The target is a type II toxin-antitoxin system VapC family toxin.

Target sequence: MKVVIDNSVVMRWLFNDGTKADKDYATKVAGLVETHDVHVPALFVAEAANVISRALKAQVINADDSTTCFELINEMAATIASPKDTHAVMQLTQRAQEDNLSAYDASYLLLAENLNCALATLDKDLRKAAKRRKIEIACL

Starting nanobody sequence: QVQLVESGGALVQPGGSLRLSCAASGFSVIFYEMRWYRQAPGKEREWVAGMAGALGRTSYEDSVKGRFTISRDDARNTVYLQMNSLKPEDTAVYYCNVYGPPEYWGQGTQVTVSS

Predicted starting complex, target first:
Amino acid sequence: MKVVIDNSVVMRWLFNDGTKADKDYATKVAGLVETHDVHVPALFVAEAANVISRALKAQVINADDSTTCFELINEMAATIASPKDTHAVMQLTQRAQEDNLSAYDASYLLLAENLNCALATLDKDLRKAAKRRKIEIACL
Amino acid sequence: QVQLVESGGALVQPGGSLRLSCAASGFSVIFYEMRWYRQAPGKEREWVAGMAGALGRTSYEDSVKGRFTISRDDARNTVYLQMNSLKPEDTAVYYCNVYGPPEYWGQGTQVTVSS
């Protein structure tokens, strides 16, 4: 079984912030890491690195904390979907426009559609777009 | 299959120290909120310490603050409770717990603080 996991869930695992409902959802998604093949778009790498780098520069986290972030990301055992050419620019632009999403969010939704699998996310706009495309949101 | 196995409980003199271990299997502790509880004879089970989030936000019951420390070793998939300056009132069965849904418990390890 495959699942696409978006950065909003990963941030919940790292920081354990937000509402009880957000935390409970993230805990259910963690159960999928044990039983599913996790997939993320290539931009996930840049997203995660940017969050960690900014947190280090702002001294919100220290070097030991960043090591823990890397350990968690490694434990996801995520398969990273890489585009093979620049056709992806046109494809993501079109999907972002159609779905009223950023190109970043559209990449998660498109990956889930292409893999014919569920998407795990806390982002409300991404959930609405998934519903319109009949893509299942995991753990609801 | 989820399993939590506590160890390290012992008889120790007042003022002594002890480290409890909770070895986890069937899941990776880094993704979950891990907690320690204790139950003294004739009393209800009470929360002692928790570690929320992978970056390790810790919290403690007032009577153990400054004496007990929760920590995690992700490579060993193990959670610890370091207990210093132990008092007779700390005598209890100590339980490891995973915040759910679903919630999981270990079987406990006995700590006795006595002269």
């Amino acid at each position: 079984m495959k699942v696409v996991i978006d950065n909003s869930v990963v941030m919940r695992w790292l920081f354990n912030d937000g509402t009880k409902a957000d935390k409970d959802y993230a805990t259910k998604v963690a159960g999928l890491v044990e039983t599913h093949d996790v997939h993320v778009p290539a931009l996930f790498v840049a997203e995660a690195a940017n969050v960690i780098s900014r947190a280090l520069k702002a001294q919100v986290i220290n070097a030991d904390d960043s090591t823990t972030c890397f350990e968690l990301i490694n434990e996801m055992a995520a398969t990273i979907a890489s585009p093979k050419d620049t056709h992806a620019v046109m494809q993501l632009t079109q999907r972002a426009q159609e779905d009223n999403l950023s190109a970043y969010d559209a990449s998660y939704l498109l990956l889930a559609e292409n893999l014919n699998c569920a998407l795990a996310t806390l982002d409300k706009d991404l959930r609405k777009a998934a519903k319109r495309r009949k893509i299942e949101i995991a753990c609801l | 299959q989820v399993q939590l196995v506590e160890s390290g409980g012992a008889l120790v003199q007042p003022g002594g120290s002890l480290r409890l271990s909770c070895a986890a299997s069937g899941f990776s502790v880094i993704f979950y909120e891990m907690r320690w509880y204790r139950q003294a004879p004739g009393k209800e089970r009470e929360w002692v310490a928790g570690m929320a989030g992978a970056l390790g936000r810790t919290s403690y019951e007032d009577s153990v603050k400054g004496r007990f420390t929760i920590s995690r070793d992700d490579a060993r998939n193990t959670v610890y409770l370091q207990m210093n300056s132990l008092k007779p009132e700390d005598t209890a069965v100590y339980y490891c717990n995973v915040y759910g849904p679903p919630e999981y418990w270990g079987q406990g390890t006995q700590v006795t603080v006595s002269s």

All structures and binding outcomes described here are computed predictions; none has been measured.

## Round 1: p.Gly53Asp

If p.Gly53Asp is tested, it is predicted to come out behind the template, meaning the best design so far, here the starting nanobody. Binder Gly53, in CDR2, only grazes target Trp13, Leu14 and Asn16. Aspartate adds a short, negatively charged side chain, which may be poorly accommodated beside these residues. The variant has no reliable bound model, so the cause remains uncertain.

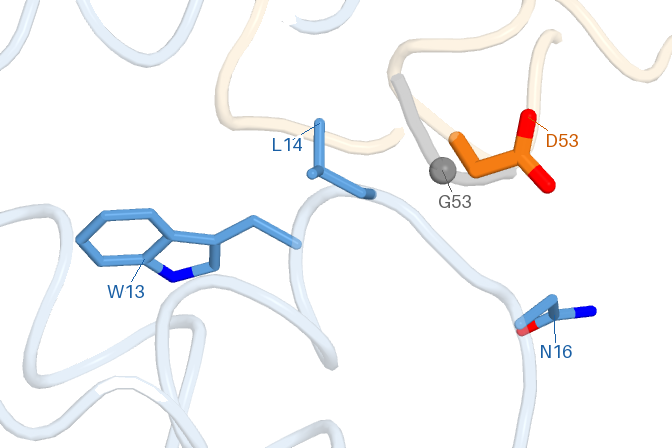
The p.Gly53Asp site with target Trp13, Leu14 and Asn16; close-ups show the old side chain in gray, the new in orange and target residues in blue. These views use one predicted model apiece and draw its polar contacts as dashes; the text follows the consensus of the predictions, so the two can differ.

## Round 2: p.Gly100Leu

The p.Gly100Leu variant's predicted affinity sinks far below the template's. Binder Gly100, in CDR3, makes marginal contact with target Asp24 and Thr27, whereas the leucine variant cannot be placed with confidence. Glycine takes up little room and permits backbone angles that other residues resist, so leucine may crowd or reshape the loop.

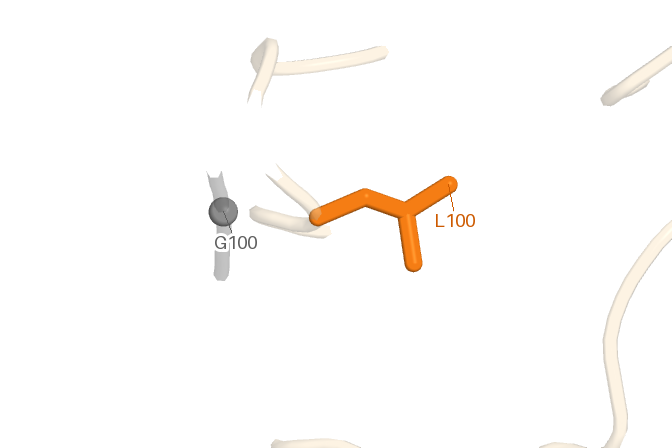
The p.Gly100Leu site, with no target residue near enough to draw.

## Round 3: p.Ile30Ala

Against the template, p.Ile30Ala loses heavily on predicted binding. Binder Ile30, in CDR1, rests against Glu71, Leu72 and Glu75 on a target helix. Its hydrocarbon suits both the leucine and the nonpolar stems of the glutamates. Alanine's lone methyl group probably covers too little of this surface, although no dependable bound structure is available to confirm it.

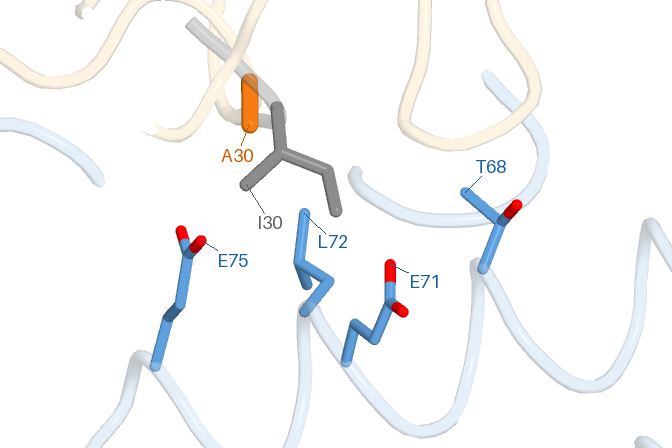
Mutation p.Ile30Ala beside target Thr68, Glu71, Leu72 and Glu75.

## Round 4: p.Phe31Ile

Variant p.Phe31Ile is modelled as a severely compromised binder. Phe31, in the binder's CDR1, nestles among target Trp13, Ala30, Val33, Leu72, Glu75 and Met76, a largely hydrophobic patch. The isoleucine variant finds no convincing placement. Since both side chains are nonpolar, the likely lesson is that this patch needs the reach and flat shape of the ring.

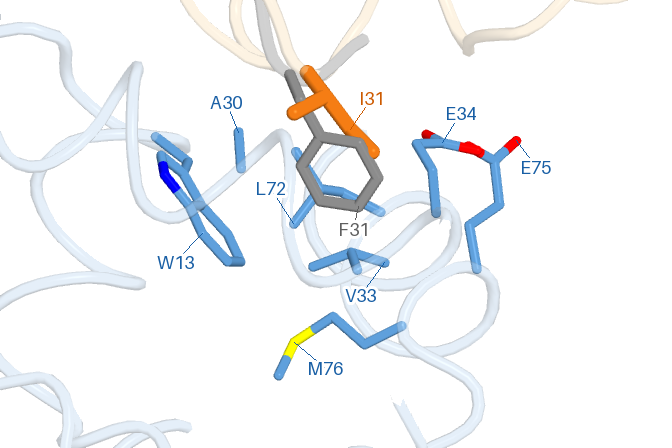
Mutation p.Phe31Ile among target Trp13, Ala30, Val33, Glu34, Leu72, Glu75 and Met76.

## Round 5: p.Ser28Lys

The p.Ser28Lys variant is predicted to bind the target more tightly than the template. Binder Ser28, in CDR1, makes a backbone hydrogen bond to target Glu34 and a hydrogen bond to target Glu75. Lysine instead lies against Glu75 and forms a salt bridge with it. A long, positive side chain suits this acidic spot, and the benefit apparently outweighs the loss of packing between binder Leu55 and target Leu14. This variant becomes the template.

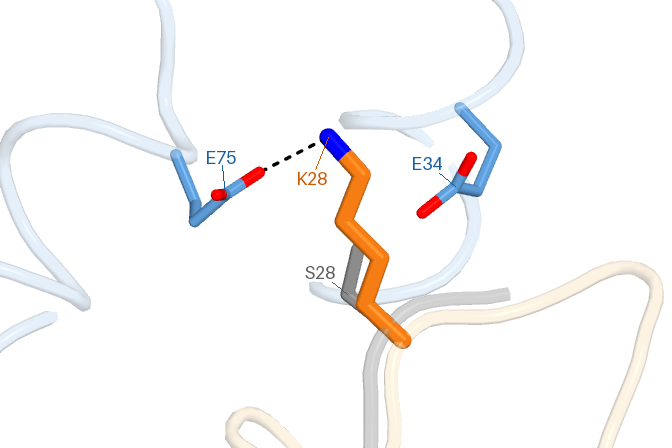
Mutation p.Ser28Lys with target Glu34 and Glu75.

## Round 6: p.Val29Ile

Carrying p.Val29Ile, the modelled complex appears about as stable as the template's. Neither valine nor isoleucine at this CDR1 position keeps in contact with the target, so the extra carbon presumably has little to contribute. A residue can sit between interface positions without joining the interface itself. The template keeps Val29.

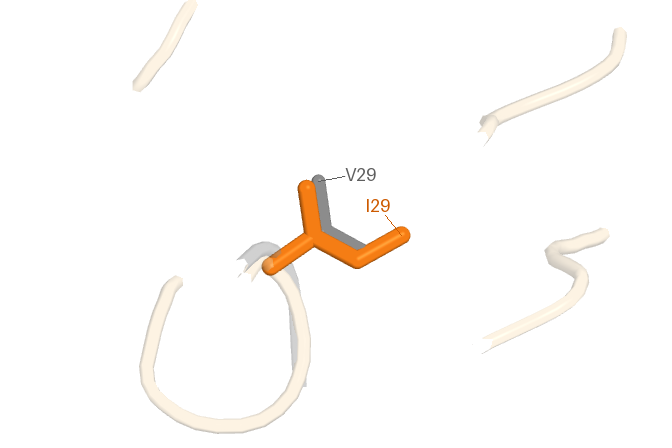
The p.Val29Ile site, with no target residue within drawing range.

## Round 7: p.Ala52Val

If p.Ala52Val is tested, it is expected to fall behind the template. Binder Ala52, in CDR2, sits against target Asn16, and valine does the same, so the contacts do not explain the decline. One possibility is that a side chain branching close to the backbone fits this loop less comfortably, while gaining no new partner.

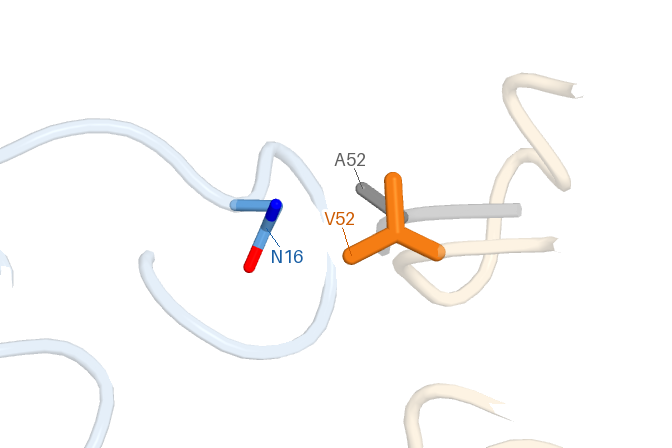
Mutation p.Ala52Val next to target Asn16.

## Round 8: p.Ile30Arg

The p.Ile30Arg variant's computed affinity drops far below the template's. Binder Ile30 packs against target Glu71 and Leu72; arginine keeps the Leu72 contact and forms a salt bridge with Glu71. Binder Ala54 also gains contact with target Leu72, and binder Asp74 no longer sits near the like charge of Glu71.

However, binder Phe31 loses target Val33, and binder Leu55 loses its backbone hydrogen bond with target Leu14. Accommodating arginine seems to disturb the wider interface by more than a salt bridge can repay.

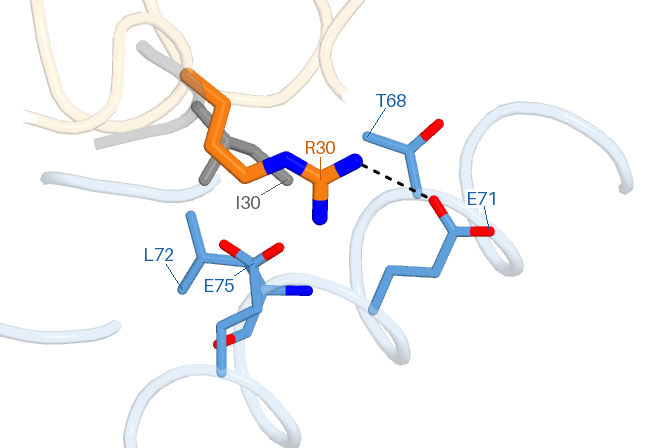
Mutation p.Ile30Arg facing target Thr68, Glu71, Leu72 and Glu75.

## Round 9: p.Ile30Lys

Against the template, p.Ile30Lys is predicted to lose on binding by a wide margin. It replaces the isoleucine lying on target Glu71 and Leu72, and no trustworthy bound arrangement emerges. Although nearby glutamates could attract a positive charge, compact hydrophobic packing appears to matter more at this position.

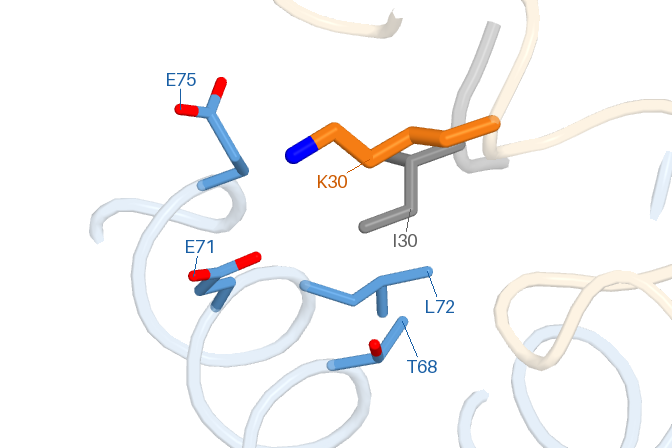
Mutation p.Ile30Lys with target Thr68, Glu71, Leu72 and Glu75.

## Round 10: p.Phe31Ile

Variant p.Phe31Ile, now made on the template containing Lys28, again behaves in prediction as a much poorer binder. The original ring still meets target Trp13, Ala30, Val33, Leu72, Glu75 and Met76, and without it the binder's placement is again uncertain. The salt bridge from binder Lys28 does not seem able to compensate.

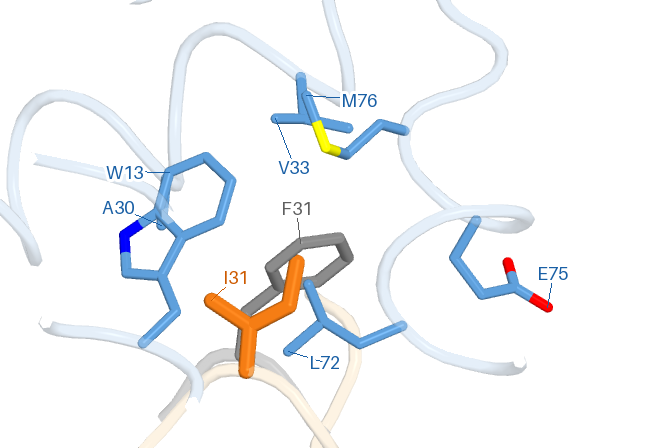
Mutation p.Phe31Ile amid target Trp13, Ala30, Val33, Leu72, Glu75 and Met76.

## Round 11: p.Tyr99Glu

The p.Tyr99Glu variant is expected to bind less tightly than the template. Binder Tyr99, in CDR3, hydrogen-bonds to target Lys20. Glutamate could in principle pair with that lysine, but it only brushes target Lys20 and Thr27, forming no salt bridge. Its charge may also be unwelcome near target Asp24.

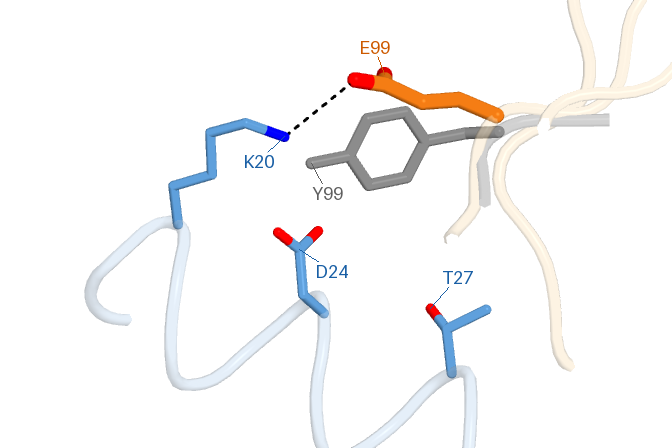
Mutation p.Tyr99Glu near target Lys20, Asp24 and Thr27.

## Round 12: p.Tyr99Ser

With p.Tyr99Ser, the computed complex appears less stable than the template's. The hydrogen bond to target Lys20 disappears, and serine makes no lasting target contact in its place. Binder Leu55 also loses its backbone hydrogen bond with target Leu14, suggesting that a small polar residue here in CDR3 can alter how CDR2 sits.

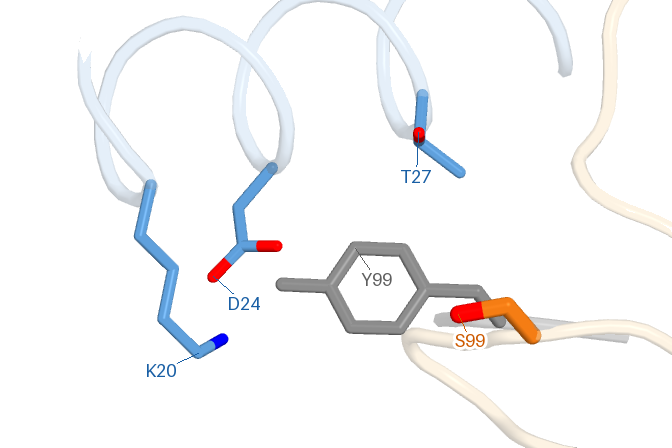
Mutation p.Tyr99Ser with target Lys20, Asp24 and Thr27.

## Round 13: p.Tyr99Phe

If p.Tyr99Phe is tested, it is predicted to trail the template. Phenylalanine keeps the ring but lacks the hydroxyl, and the hydrogen bond to target Lys20 gives way to glancing contacts with target Lys20, Asp24 and Thr27. A bulky ring without that polar link seems to offer little here.

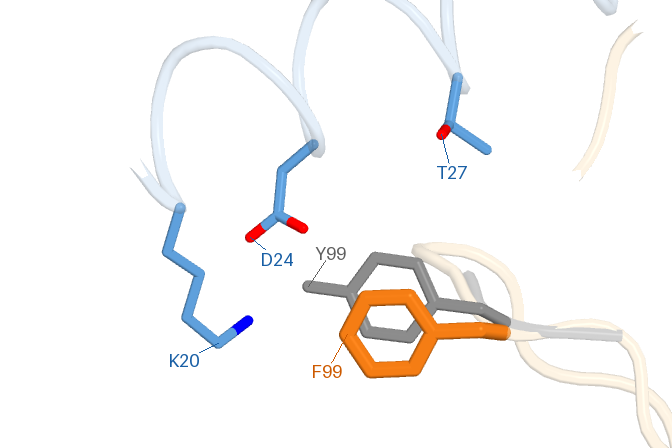
Mutation p.Tyr99Phe beside target Lys20, Asp24 and Thr27.

## Round 14: p.Gly100Val

The p.Gly100Val variant's modelled affinity falls below the template's. Glycine lightly touches target Asp24 and Thr27, whereas valine holds no consistent contact, and neighboring binder Pro101 loses its packing on target Asp24 and Lys28. Elsewhere, the binder's own Lys28 gains a hydrogen bond to the backbone of target Glu75, and binder Ala54 reaches target Leu72. These gains apparently fail to offset the disturbance in CDR3. As with leucine, the loop seems to fit better with glycine.

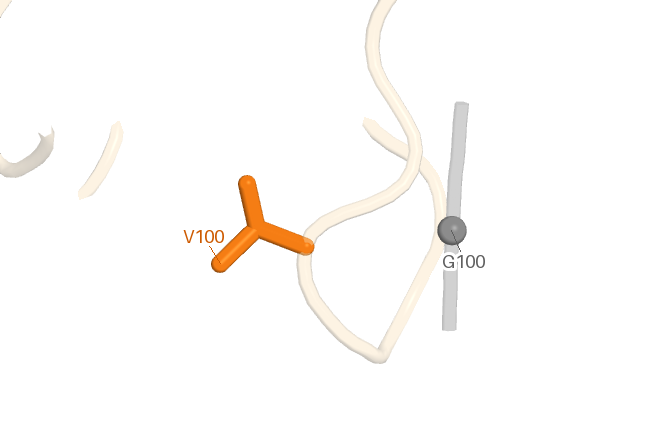
The p.Gly100Val site, with the old binder overlaid on the new pose and no target residue close enough to draw.

## Round 15: p.Tyr99Val

Against the template, p.Tyr99Val wins on predicted binding. Valine gives up the hydrogen bond to target Lys20 and only skims target Thr27, but binder Pro101 now packs against Thr27. The hydrogen bond is therefore dispensable. Because glutamate, serine and phenylalanine all fare worse than tyrosine, a plausible inference is that a compact, branched, nonpolar residue helps seat CDR3 in a way they cannot. Val99 joins Lys28 in the template.

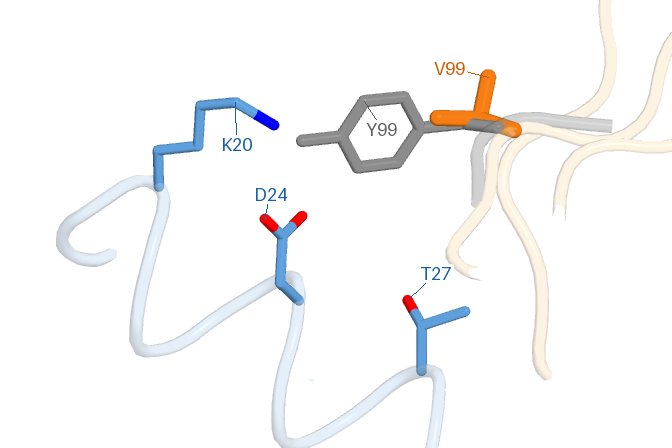
Mutation p.Tyr99Val near target Lys20, Asp24 and Thr27.

## Round 16: p.Phe27Ile

Variant p.Phe27Ile is modelled as an improved binder. Both side chains at this CDR1 position make only faint contact with target Glu34, so the local contacts offer no explanation. Farther away, binder Leu55 recovers its packing against target Leu14. The smaller residue may act indirectly, adjusting how the nanobody settles on the target. Ile27 is carried into the template.

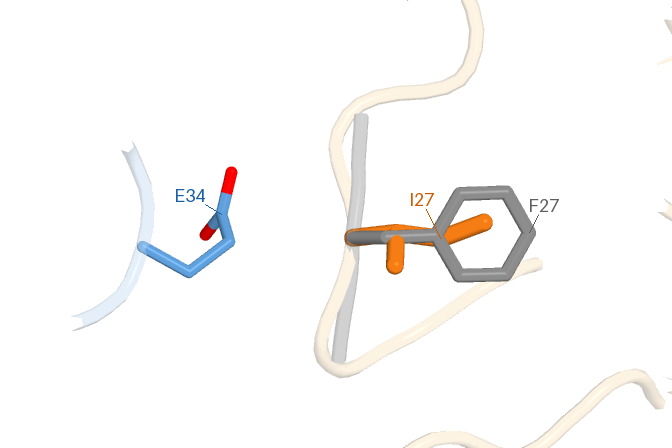
Mutation p.Phe27Ile next to target Glu34.

## Round 17: p.Ile30Lys

On this updated background, the p.Ile30Lys variant is predicted to bind less tightly than the template. Isoleucine packs against target Glu71, Leu72 and Glu75; lysine retains only Leu72 and Glu75 and makes no salt bridge. Binder Ala54 gains target Leu72, but binder Leu55 loses both its packing and its backbone hydrogen bond with target Leu14. As with arginine, a long charged residue here seems to unsettle CDR2.

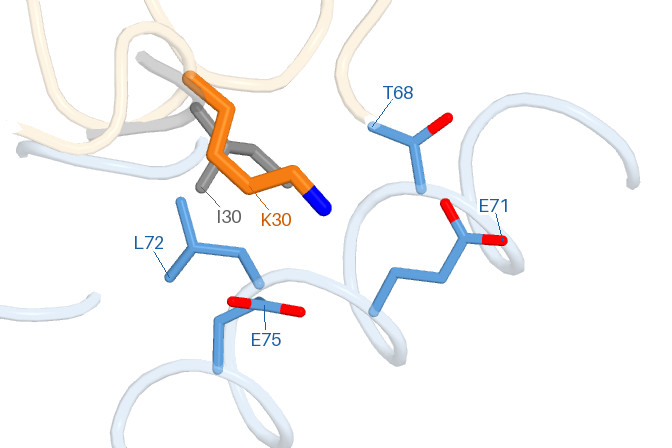
Mutation p.Ile30Lys facing target Thr68, Glu71, Leu72 and Glu75.

## Round 18: p.Gly53Arg

Carrying p.Gly53Arg, the predicted complex appears about as stable as the template's. Where glycine scarcely meets target Trp13 and Asn16, arginine packs against both and hydrogen-bonds to target Thr27. In exchange, binder Ala54 loses its backbone hydrogen bond with target Trp13, and binder Leu55 loses its backbone bond and packing with target Leu14. Gains and losses seem to cancel, and the template keeps Gly53.

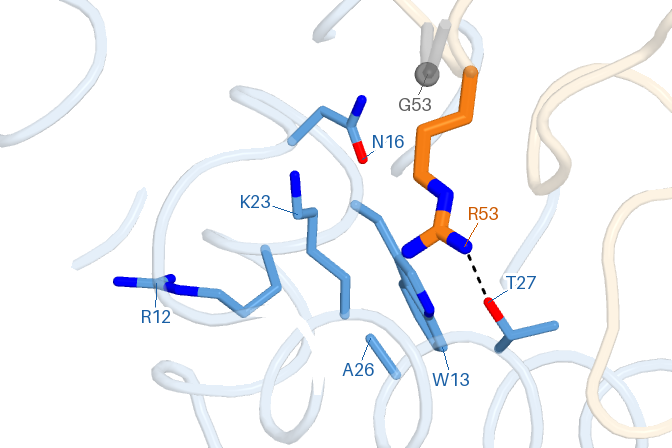
Mutation p.Gly53Arg among target Arg12, Trp13, Asn16, Lys23, Ala26 and Thr27.

## What the target wants from a binder

The best design carries p.Phe27Ile + p.Ser28Lys + p.Tyr99Val. It is predicted to bind far better than the starting nanobody, and its interface is modelled with confidence.

Final sequence: QVQLVESGGALVQPGGSLRLSCAASGIKVIFYEMRWYRQAPGKEREWVAGMAGALGRTSYEDSVKGRFTISRDDARNTVYLQMNSLKPEDTAVYYCNVVGPPEYWGQGTQVTVSS

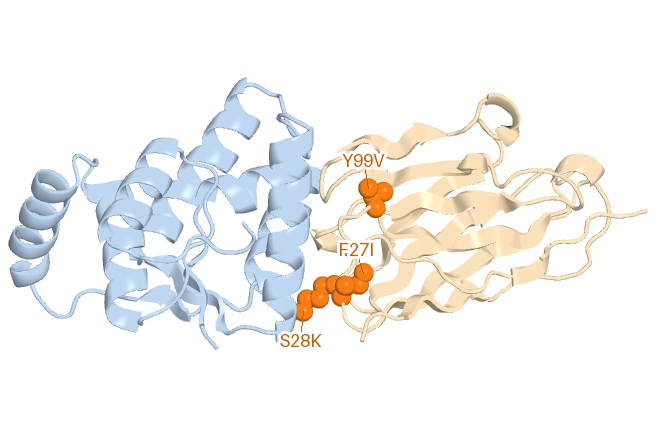
The final complex, with the target in pale blue, the binder in pale orange and the side chains that differ from the start as orange spheres.

In CDR1, the predictions favor a hydrophobic center with a positive charge beside it. Binder Phe31 supplies an aromatic ring to target Trp13, Val33, Leu72, Glu75 and Met76, while binder Ile30 lays a branched hydrocarbon on target Glu71, Leu72 and Glu75. The charge belongs at binder position 28, where lysine pairs with target Glu75. Binder Tyr32, which is never varied, rests on target Thr27 and Ala30 and hydrogen-bonds to the backbone of target Gly31.

In CDR2, they favor a small binder Ala52 against target Asn16, and backbone hydrogen bonds from binder Ala54 and Leu55 to target Trp13 and Leu14. That binder leucine also covers target Leu14, Phe15, Asp65, Thr68 and Cys69. In CDR3, they favor Gly100 followed by Pro101, which lies on target Asp24, Thr27 and Lys28. The branched, nonpolar binder residues Ile27 and Val99 appear to help indirectly.

The predictions disfavor alanine or a positive charge at binder position 30, isoleucine at 31, valine at 52, aspartate at 53, glutamate, serine or phenylalanine at 99, and leucine or valine at 100. They also caution against judging a new salt bridge or hydrogen bond in isolation, since it may come at the cost of packing and backbone bonds elsewhere.